# A Nanobody Against a DUF3558 Domain-Containing Protein

## The starting design

The starting design was a nanobody set against a largely helical face of a DUF3558 domain-containing protein from an Acidimicrobiia bacterium. All structures were predicted, and every binding outcome was computed from them rather than measured.

Target sequence: MKRAVALLLLTASACSSTNGLNIYESSGLDEAVSLEIVVDGEDGSQQWMTVSEDGQVQGLAELLDESLAEVDADDCASTVTVKFYSSDASNQQLEVGCDRIRLARAAGEPTYAAPEFAAAIREMVSDLPSP

Starting nanobody: QVQLVETGGGLVQPGGSLKLSCAASGSTSSIFMTGWYRQAPGKQRELVATMFRSGRIYSEDSVKGRFTISRDNAKNTVYLQMNSLKPEDTAVYYCNALARVGGWENYWGQGTQVTVSS

The two are predicted to dock like this:
């Protein structure tokens, strides 16, 4: 309800961005009820965490509720994947760089600047122990 | 383990103010997010405001400008300052922490009742 009104206002405010995309809106993240974070280690190991309180999921997702500028891919060494899940188990997958994100649907998807989101995700995983 | 204790609830007139406190104990350095949720009778629990370890804040639109989340790290306490209270703010208010204690787990306090009535 309030997100729909806010999204309309944010869309009007974002008219100055020529290549911007609001991923919160375009990927339907307002429907997300859980998320999974996957961290790939340099040794081939993988770690997971799940956030299953929908208020916490929405707090994170709303960091993407603005017009995000398209940027070049970075060469950030570590890759973190975030999967947002809706109640029907459909998901949207993002690759999270140092300060940017990419929709992980297909090769060649654009990269978008998302420093606040990337920082939040990387803070969450910074203390993960090895499996 | 993390334990959370809420205080500061009560009965208040419309337009009034309350300050809720959430005191954390135990493995408090493992807390990533601390937030305030509320649940009115017959409704789903909803997020009010949350604070990341970094200090970044998110608040629901319905409370922006009226409610402020803050913290005192020396006391391991997170606060919710509620101003311009309305009858629709009547609910049990819960503190929540997302923390890494072994695994990632959610910790909840017992709740504190806030009643706004004329």
């Amino acid at each position: 309800m309030k997100r729909a009104v806010a999204l309309l206002l944010l869309t009007a405010s974002a008219c100055s961005s020529t290549n911007g995309l609001n991923i919160y809106e375009s990927s339907g993240l307002d429907e997300a009820v859980s998320l999974e974070i996957v961290v790939d280690g340099e040794d081939g190991s993988q770690q997971w965490m799940t956030v299953s309180e929908d208020g916490q999921v929405q707090g994170l997702a709303e960091l993407l509720d603005e017009s995000l500028a398209e940027v070049d891919a970075d060469d950030c060494a570590s890759t973190v994947t975030v999967k947002f899940y809706s109640s029907d188990a459909s998901n949207q997958q993002l690759e999270v760089g140092c300060d940017r994100i990419r929709l992980a649907r297909a090769a060649g998807e654009p990269t978008y600047a998302a420093p606040e989101f990337a920082a939040a995700i990387r803070e969450m995983v910074s203390d993960l122990p090895s499996p | 383990q993390v334990q959370l204790v809420e205080t500061g609830g009560g009965l208040v007139q419309p337009g009034g103010s309350l300050k809720l406190s959430c005191a954390a104990s135990g493995s408090t350095s493992s807390i990533f997010m601390t937030g305030w949720y509320r649940q009115a009778p017959g409704k789903q629990r909803e997020l009010v405001a949350t604070m990341f370890r970094s200090g970044r804040i998110y608040s629901e639109d319905s409370v922006k400008g009226r409610f402020t989340i803050s913290r005192d790290n020396a006391k391991n306490t997170v606060y919710l300052q509620m101003n311009s209270l309305k009858p629709e703010d009547t609910a049990v208010y819960y503190c929540n922490a997302l923390a890494r204690v072994g695994g990632w787990e959610n910790y909840w306090g017992q709740g504190t009742q806030v009643t706004v009535s004329s």

Numbering is sequential along each chain and follows no antibody scheme.

In CDR1, F32 lay against target A120, E123 and M124. In CDR2, F52 met target L60, Y58 met E62, and R56 touched L63 and formed a salt bridge with E116. In CDR3, W104 spanned the target's strand residue M49 and helical M124.

Target Q56 was surrounded: binder M33 and L98 packed against it, N96 and N106 hydrogen-bonded to it, and framework Y37 bonded to its backbone. Framework R45 and W108 engaged target E53, and L47 covered G55.

Each round made replacements in the parent, the best design up to that point.

## Round 1: L98S and R100L

The CDR3 replacements L98S and R100L were computed to be unfavorable and were dropped. L98 had rested on target Q56, while R100 only grazed D127. The variant could not be placed reliably. Serine may have removed useful nonpolar surface, but the two effects were not separated.

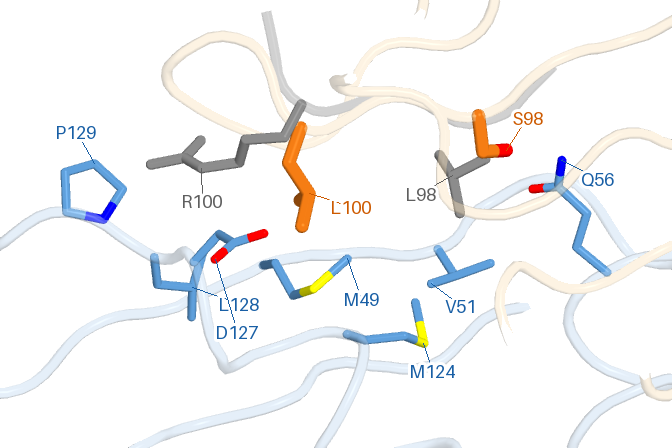
L98S and R100L overlaid on the parent's pose, with old side chains gray, new ones orange, and target residues, including Q56 and D127, blue. Dashes in these pictures mark polar contacts in a single prediction; some don't hold up in repeat predictions, and the text doesn't count them.

## Round 2: R100Y and N106L

With R100Y and N106L, predicted binding was weaker, and the parent stood. No dependable pose emerged. R100 had had little contact to lose, whereas leucine could not reproduce the N106 side-chain hydrogen bond to target Q56, a plausible cost.

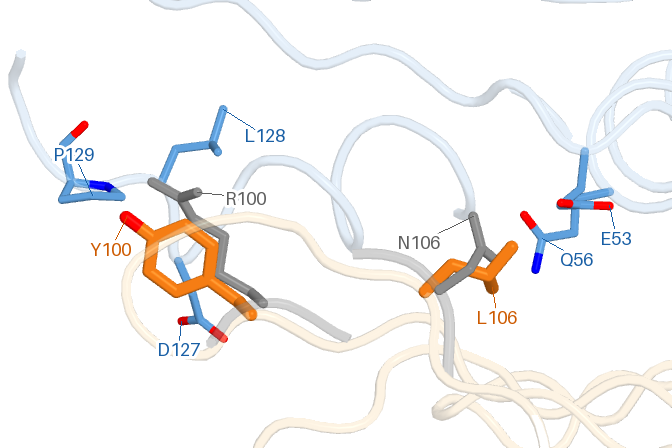
R100Y and N106L overlaid on the parent's pose, near target Q56 and D127.

## Round 3: W104H

W104H far outperformed the parent in silico and took its place. Tryptophan had covered target M49 and M124; histidine made no lasting contact. The nanobody shifted, however, bringing its F32 onto target M49, R53 onto E123 and L98 onto V51. The gain probably came from this repositioning.

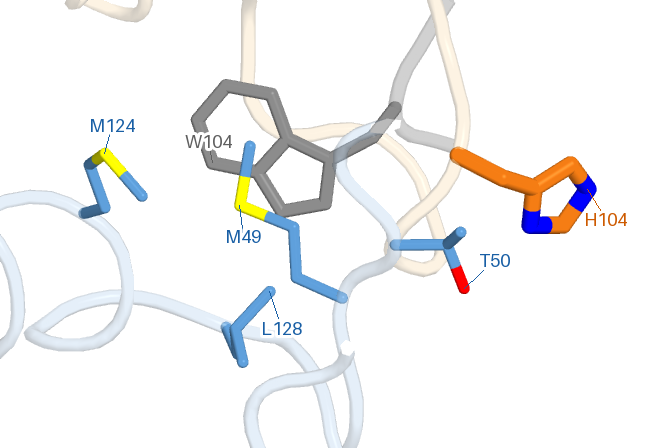
W104H beside target M49 and M124.

## Round 4: L98W

L98W was strongly disfavored by the calculation and was discarded. Leucine had fitted against target M49, V51 and Q56, and with tryptophan the pose became uncertain. The larger ring may have lacked room in this parent's arrangement.

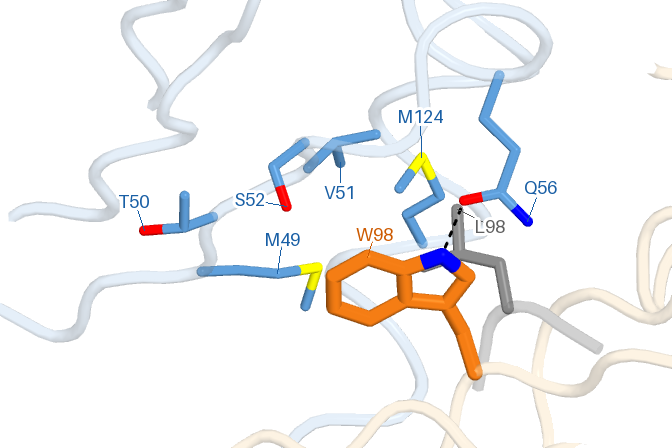
L98W beside target M49, V51 and Q56.

## Round 5: F32W and N106Y

Computed binding went down sharply with F32W and N106Y, and neither was kept. F32 had contacted target M49, E123 and M124, and N106 had bonded to Q56. No convincing complex was predicted. Added bulk at either site could have disturbed the fit.

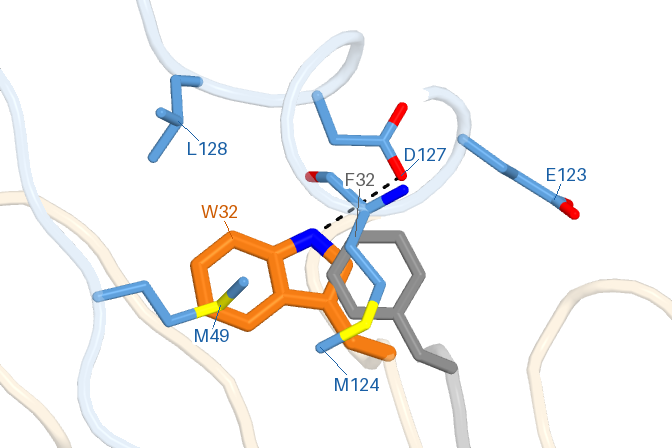
F32W beside target M49, E123 and M124.

## Round 6: F52Y

The CDR2 replacement F52Y greatly underperformed in silico, leaving the parent unchanged. Phenylalanine had lain over target G59, L60 and L63; the variant found no settled position. In this setting, the added hydroxyl may have faced nonpolar surface without a hydrogen-bond partner.

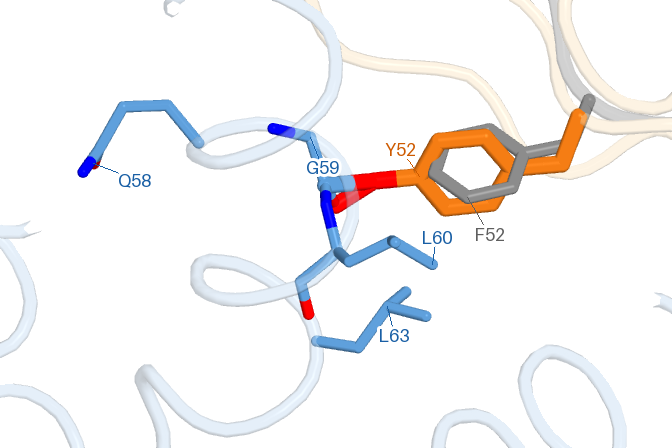
F52Y beside target G59, L60 and L63.

## Round 7: R100K

Predicted binding was stronger with R100K, which was carried forward. In the parent, arginine touched target L128; lysine kept that contact and added M49. Its slimmer, flexible chain may have fitted these nonpolar residues better while preserving the charge.

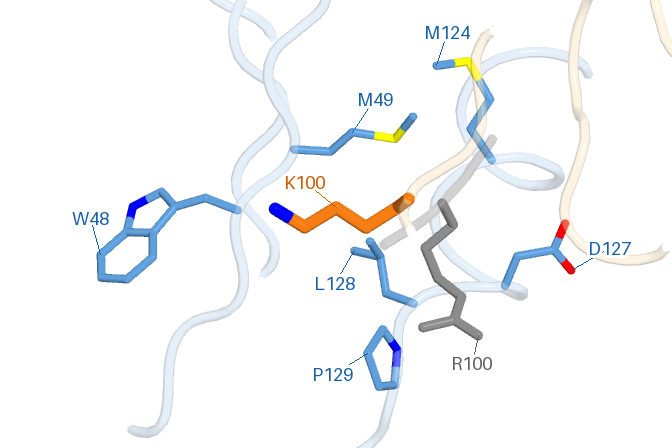
R100K near target M49, D127 and L128.

## Round 8: F32K and N96Q

F32K and N96Q were computed to be highly unfavorable and were set aside. F32 had covered target A120, E123 and M124, and N96 had bonded to Q56. The variant's placement was unreliable. Either a charge at a packing site or a lengthened amide could have been responsible.

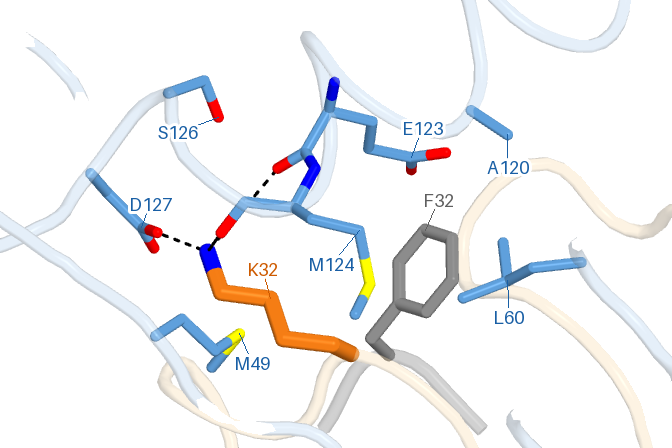
F32K beside target A120, E123 and M124.

## Round 9: F52Y and L98W

Combining F52Y and L98W made predicted binding much weaker, so the parent remained. F52 had met target G59 and L60, and L98 had met M49, V51 and Q56. As with each replacement alone, no trustworthy pose resulted; neither compensated for the other.

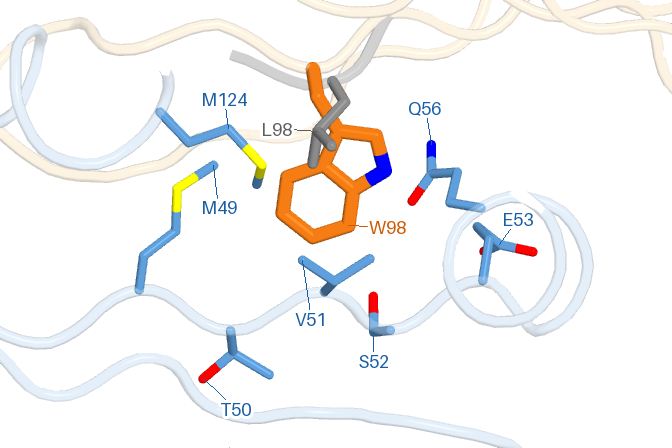
L98W overlaid on the parent's pose, near target M49, V51 and Q56.

## Round 10: F52L, L98W and H104W

Together, F52L, L98W and H104W were favored by the calculation and gave a new parent. L52 kept target G59 and exchanged L60 for L63. W98 retained leucine's partners and added target M124. The restored W104 covered target M49 and M124 and hydrogen-bonded to the M124 backbone.

The nanobody moved again. Its M33 gained target G59, L47 gained D54, and Y37 bonded to the G55 backbone, while R53 lost E123 and D127, and Y58 lost G59. The smaller residue at 52 may have allowed a pose that accommodated both tryptophans, although no variant isolated that effect.

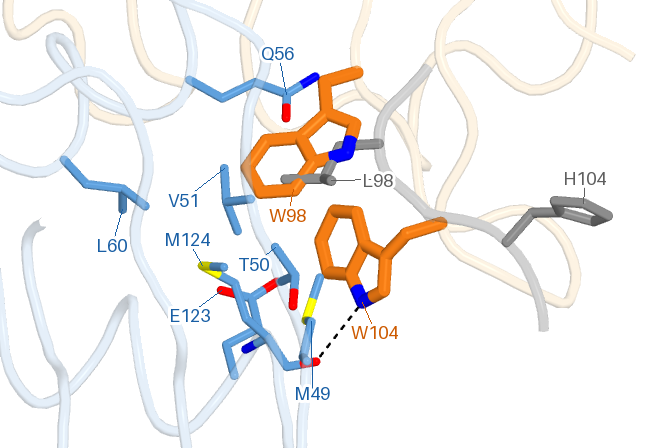
L98W and H104W beside target M49, V51, Q56 and M124.

## Round 11: Y58R

Y58R, in CDR2, underperformed in silico and was not retained. Arginine preserved tyrosine's contacts with target Q58 and E62 and added a salt bridge to E62, so the contacts did not explain the loss. In general, an exposed ion pair may not repay the cost of shedding water.

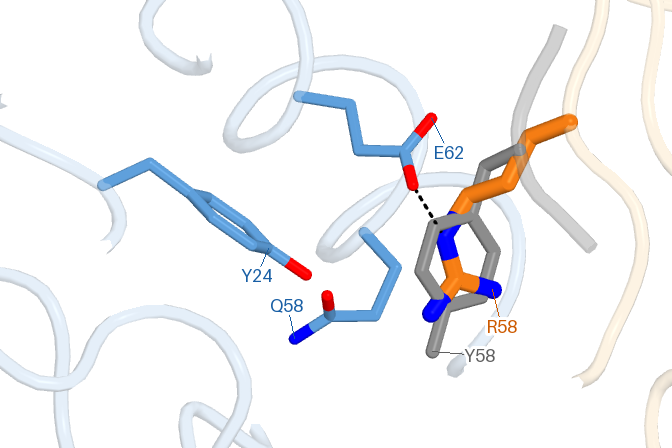
Y58R beside target Y24, Q58 and E62.

## Round 12: F32H, S54A and Y58R

With F32H, S54A and Y58R, computed binding fell steeply, and all were dropped. F32 had packed against target A120 and E123, S54 had hydrogen-bonded to E116, and Y58 had met Q58 and E62. The new pose was unresolved. A more polar ring at 32 or the missing serine hydroxyl probably compounded the cost of Y58R.

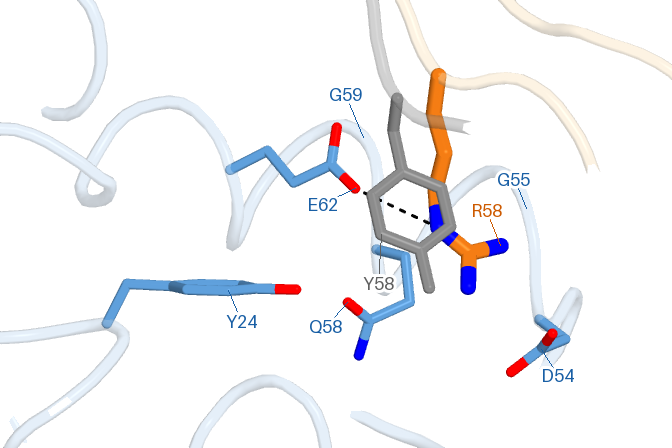
Y58R near target Q58, G59 and E62.

## Round 13: W104F

The calculation heavily disfavored W104F, and tryptophan stayed. Phenylalanine left target M49 and M124 for E116, A119 and A120. Being smaller and lacking the indole NH, it apparently could not hold the site where tryptophan had bonded to the M124 backbone.

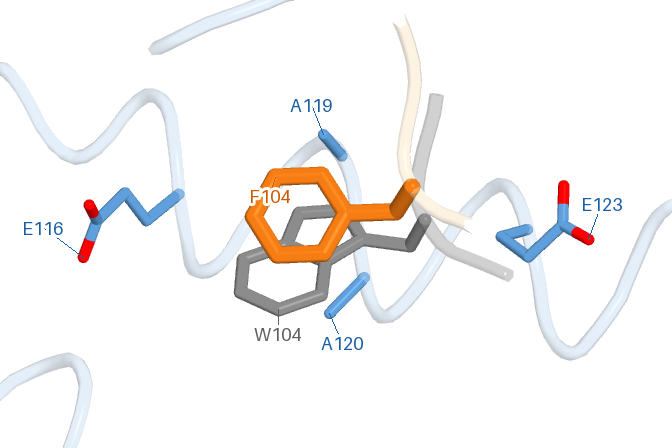
W104F near target E116, A119 and A120, with the parent overlaid on the new pose.

## Round 14: R56S

R56S, in CDR2, left predicted binding about the same, and the parent was retained. Arginine had formed salt bridges with target E66 and E116, touched L63 and bonded to the E62 backbone. Serine merely hydrogen-bonded to E116, suggesting that the larger network brought little net benefit.

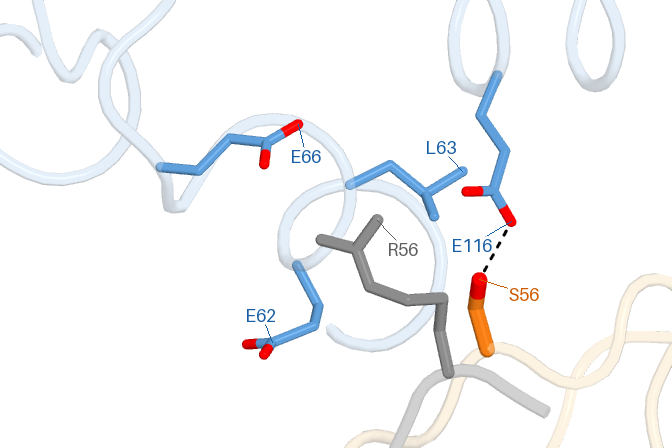
R56S beside target E62, L63, E66 and E116.

## Round 15: F32L and L52Q

Predicted binding was far weaker with F32L and L52Q, which were discarded. Binder position 32 traded target A120 and E123 for M124. Q52 kept target L63 and bonded to the G59 backbone, and W104 gained E123. These additions may not have offset lost aromatic packing or the burial of an amide.

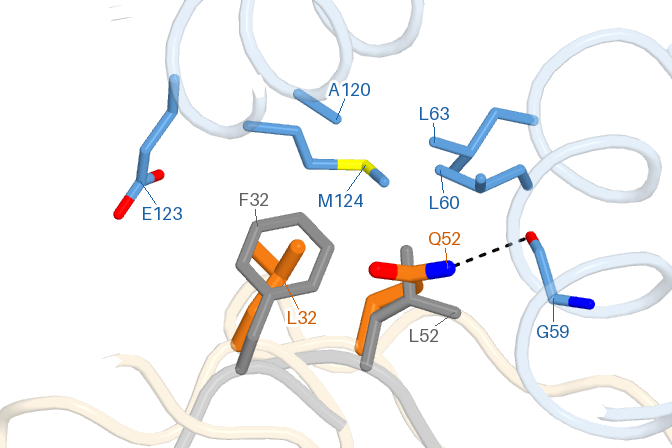
F32L and L52Q near target G59, L63, A120 and M124.

## Round 16: L52Y and I57V

Computed binding went up with the CDR2 replacements L52Y and I57V, and both were kept. Y52 held target L63, left G59, and reached E116 and A120. Binder position 57 only brushed target E62 before and after. The contacts pointed toward tyrosine, but its contribution was not isolated. The pose adopted in round 10 may have offered it surroundings unavailable in rounds 6 and 9.

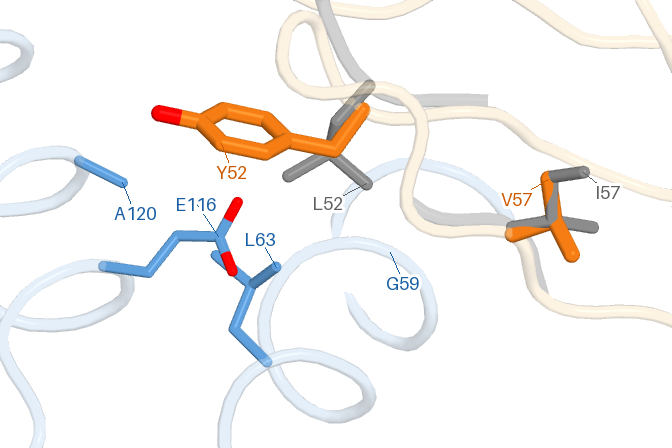
L52Y and I57V near target G59, L63, E116 and A120.

## The resulting design

The round 16 design was the best overall. Carrying F52Y, I57V, L98W and R100K, with W104 restored, it far outperformed the start in silico and had a confidently predicted interface.

Final nanobody: QVQLVETGGGLVQPGGSLKLSCAASGSTSSIFMTGWYRQAPGKQRELVATMYRSGRVYSEDSVKGRFTISRDNAKNTVYLQMNSLKPEDTAVYYCNAWAKVGGWENYWGQGTQVTVSS

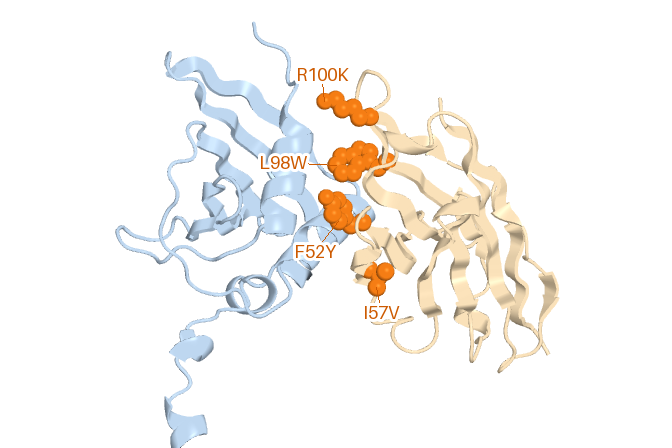
The final complex, with the target pale blue, the binder pale orange, and side chains that differ from the start as orange spheres.

## What the target wants from a binder

The predictions favored aromatic packing across the target's helices and neighboring strand. Binder W98 and W104 shared target M49 and M124, with W104 adding a backbone hydrogen bond. F32 covered target A120, E123 and M124, Y52 spanned L63, E116 and A120, and Y58 lay along Q58 and E62.

Polar contacts completed the favored interface: binder N106 with target Q56, S54 with E116, R53 with E123, and K100 with D127. Lysine was preferred to arginine at 100, while position 56 accepted arginine or serine.

The calculations argued against phenylalanine at 104 and arginine at 58. Every variant replacing F32, N96 or N106 was also disfavored, though always alongside other changes. Extra salt bridges were a poor guide to predicted binding. Positions 52, 98 and 104 were best treated as a group, since Y52 and W98 were disfavored in the H104 parents yet belonged to the best design once their neighbors and the pose had changed.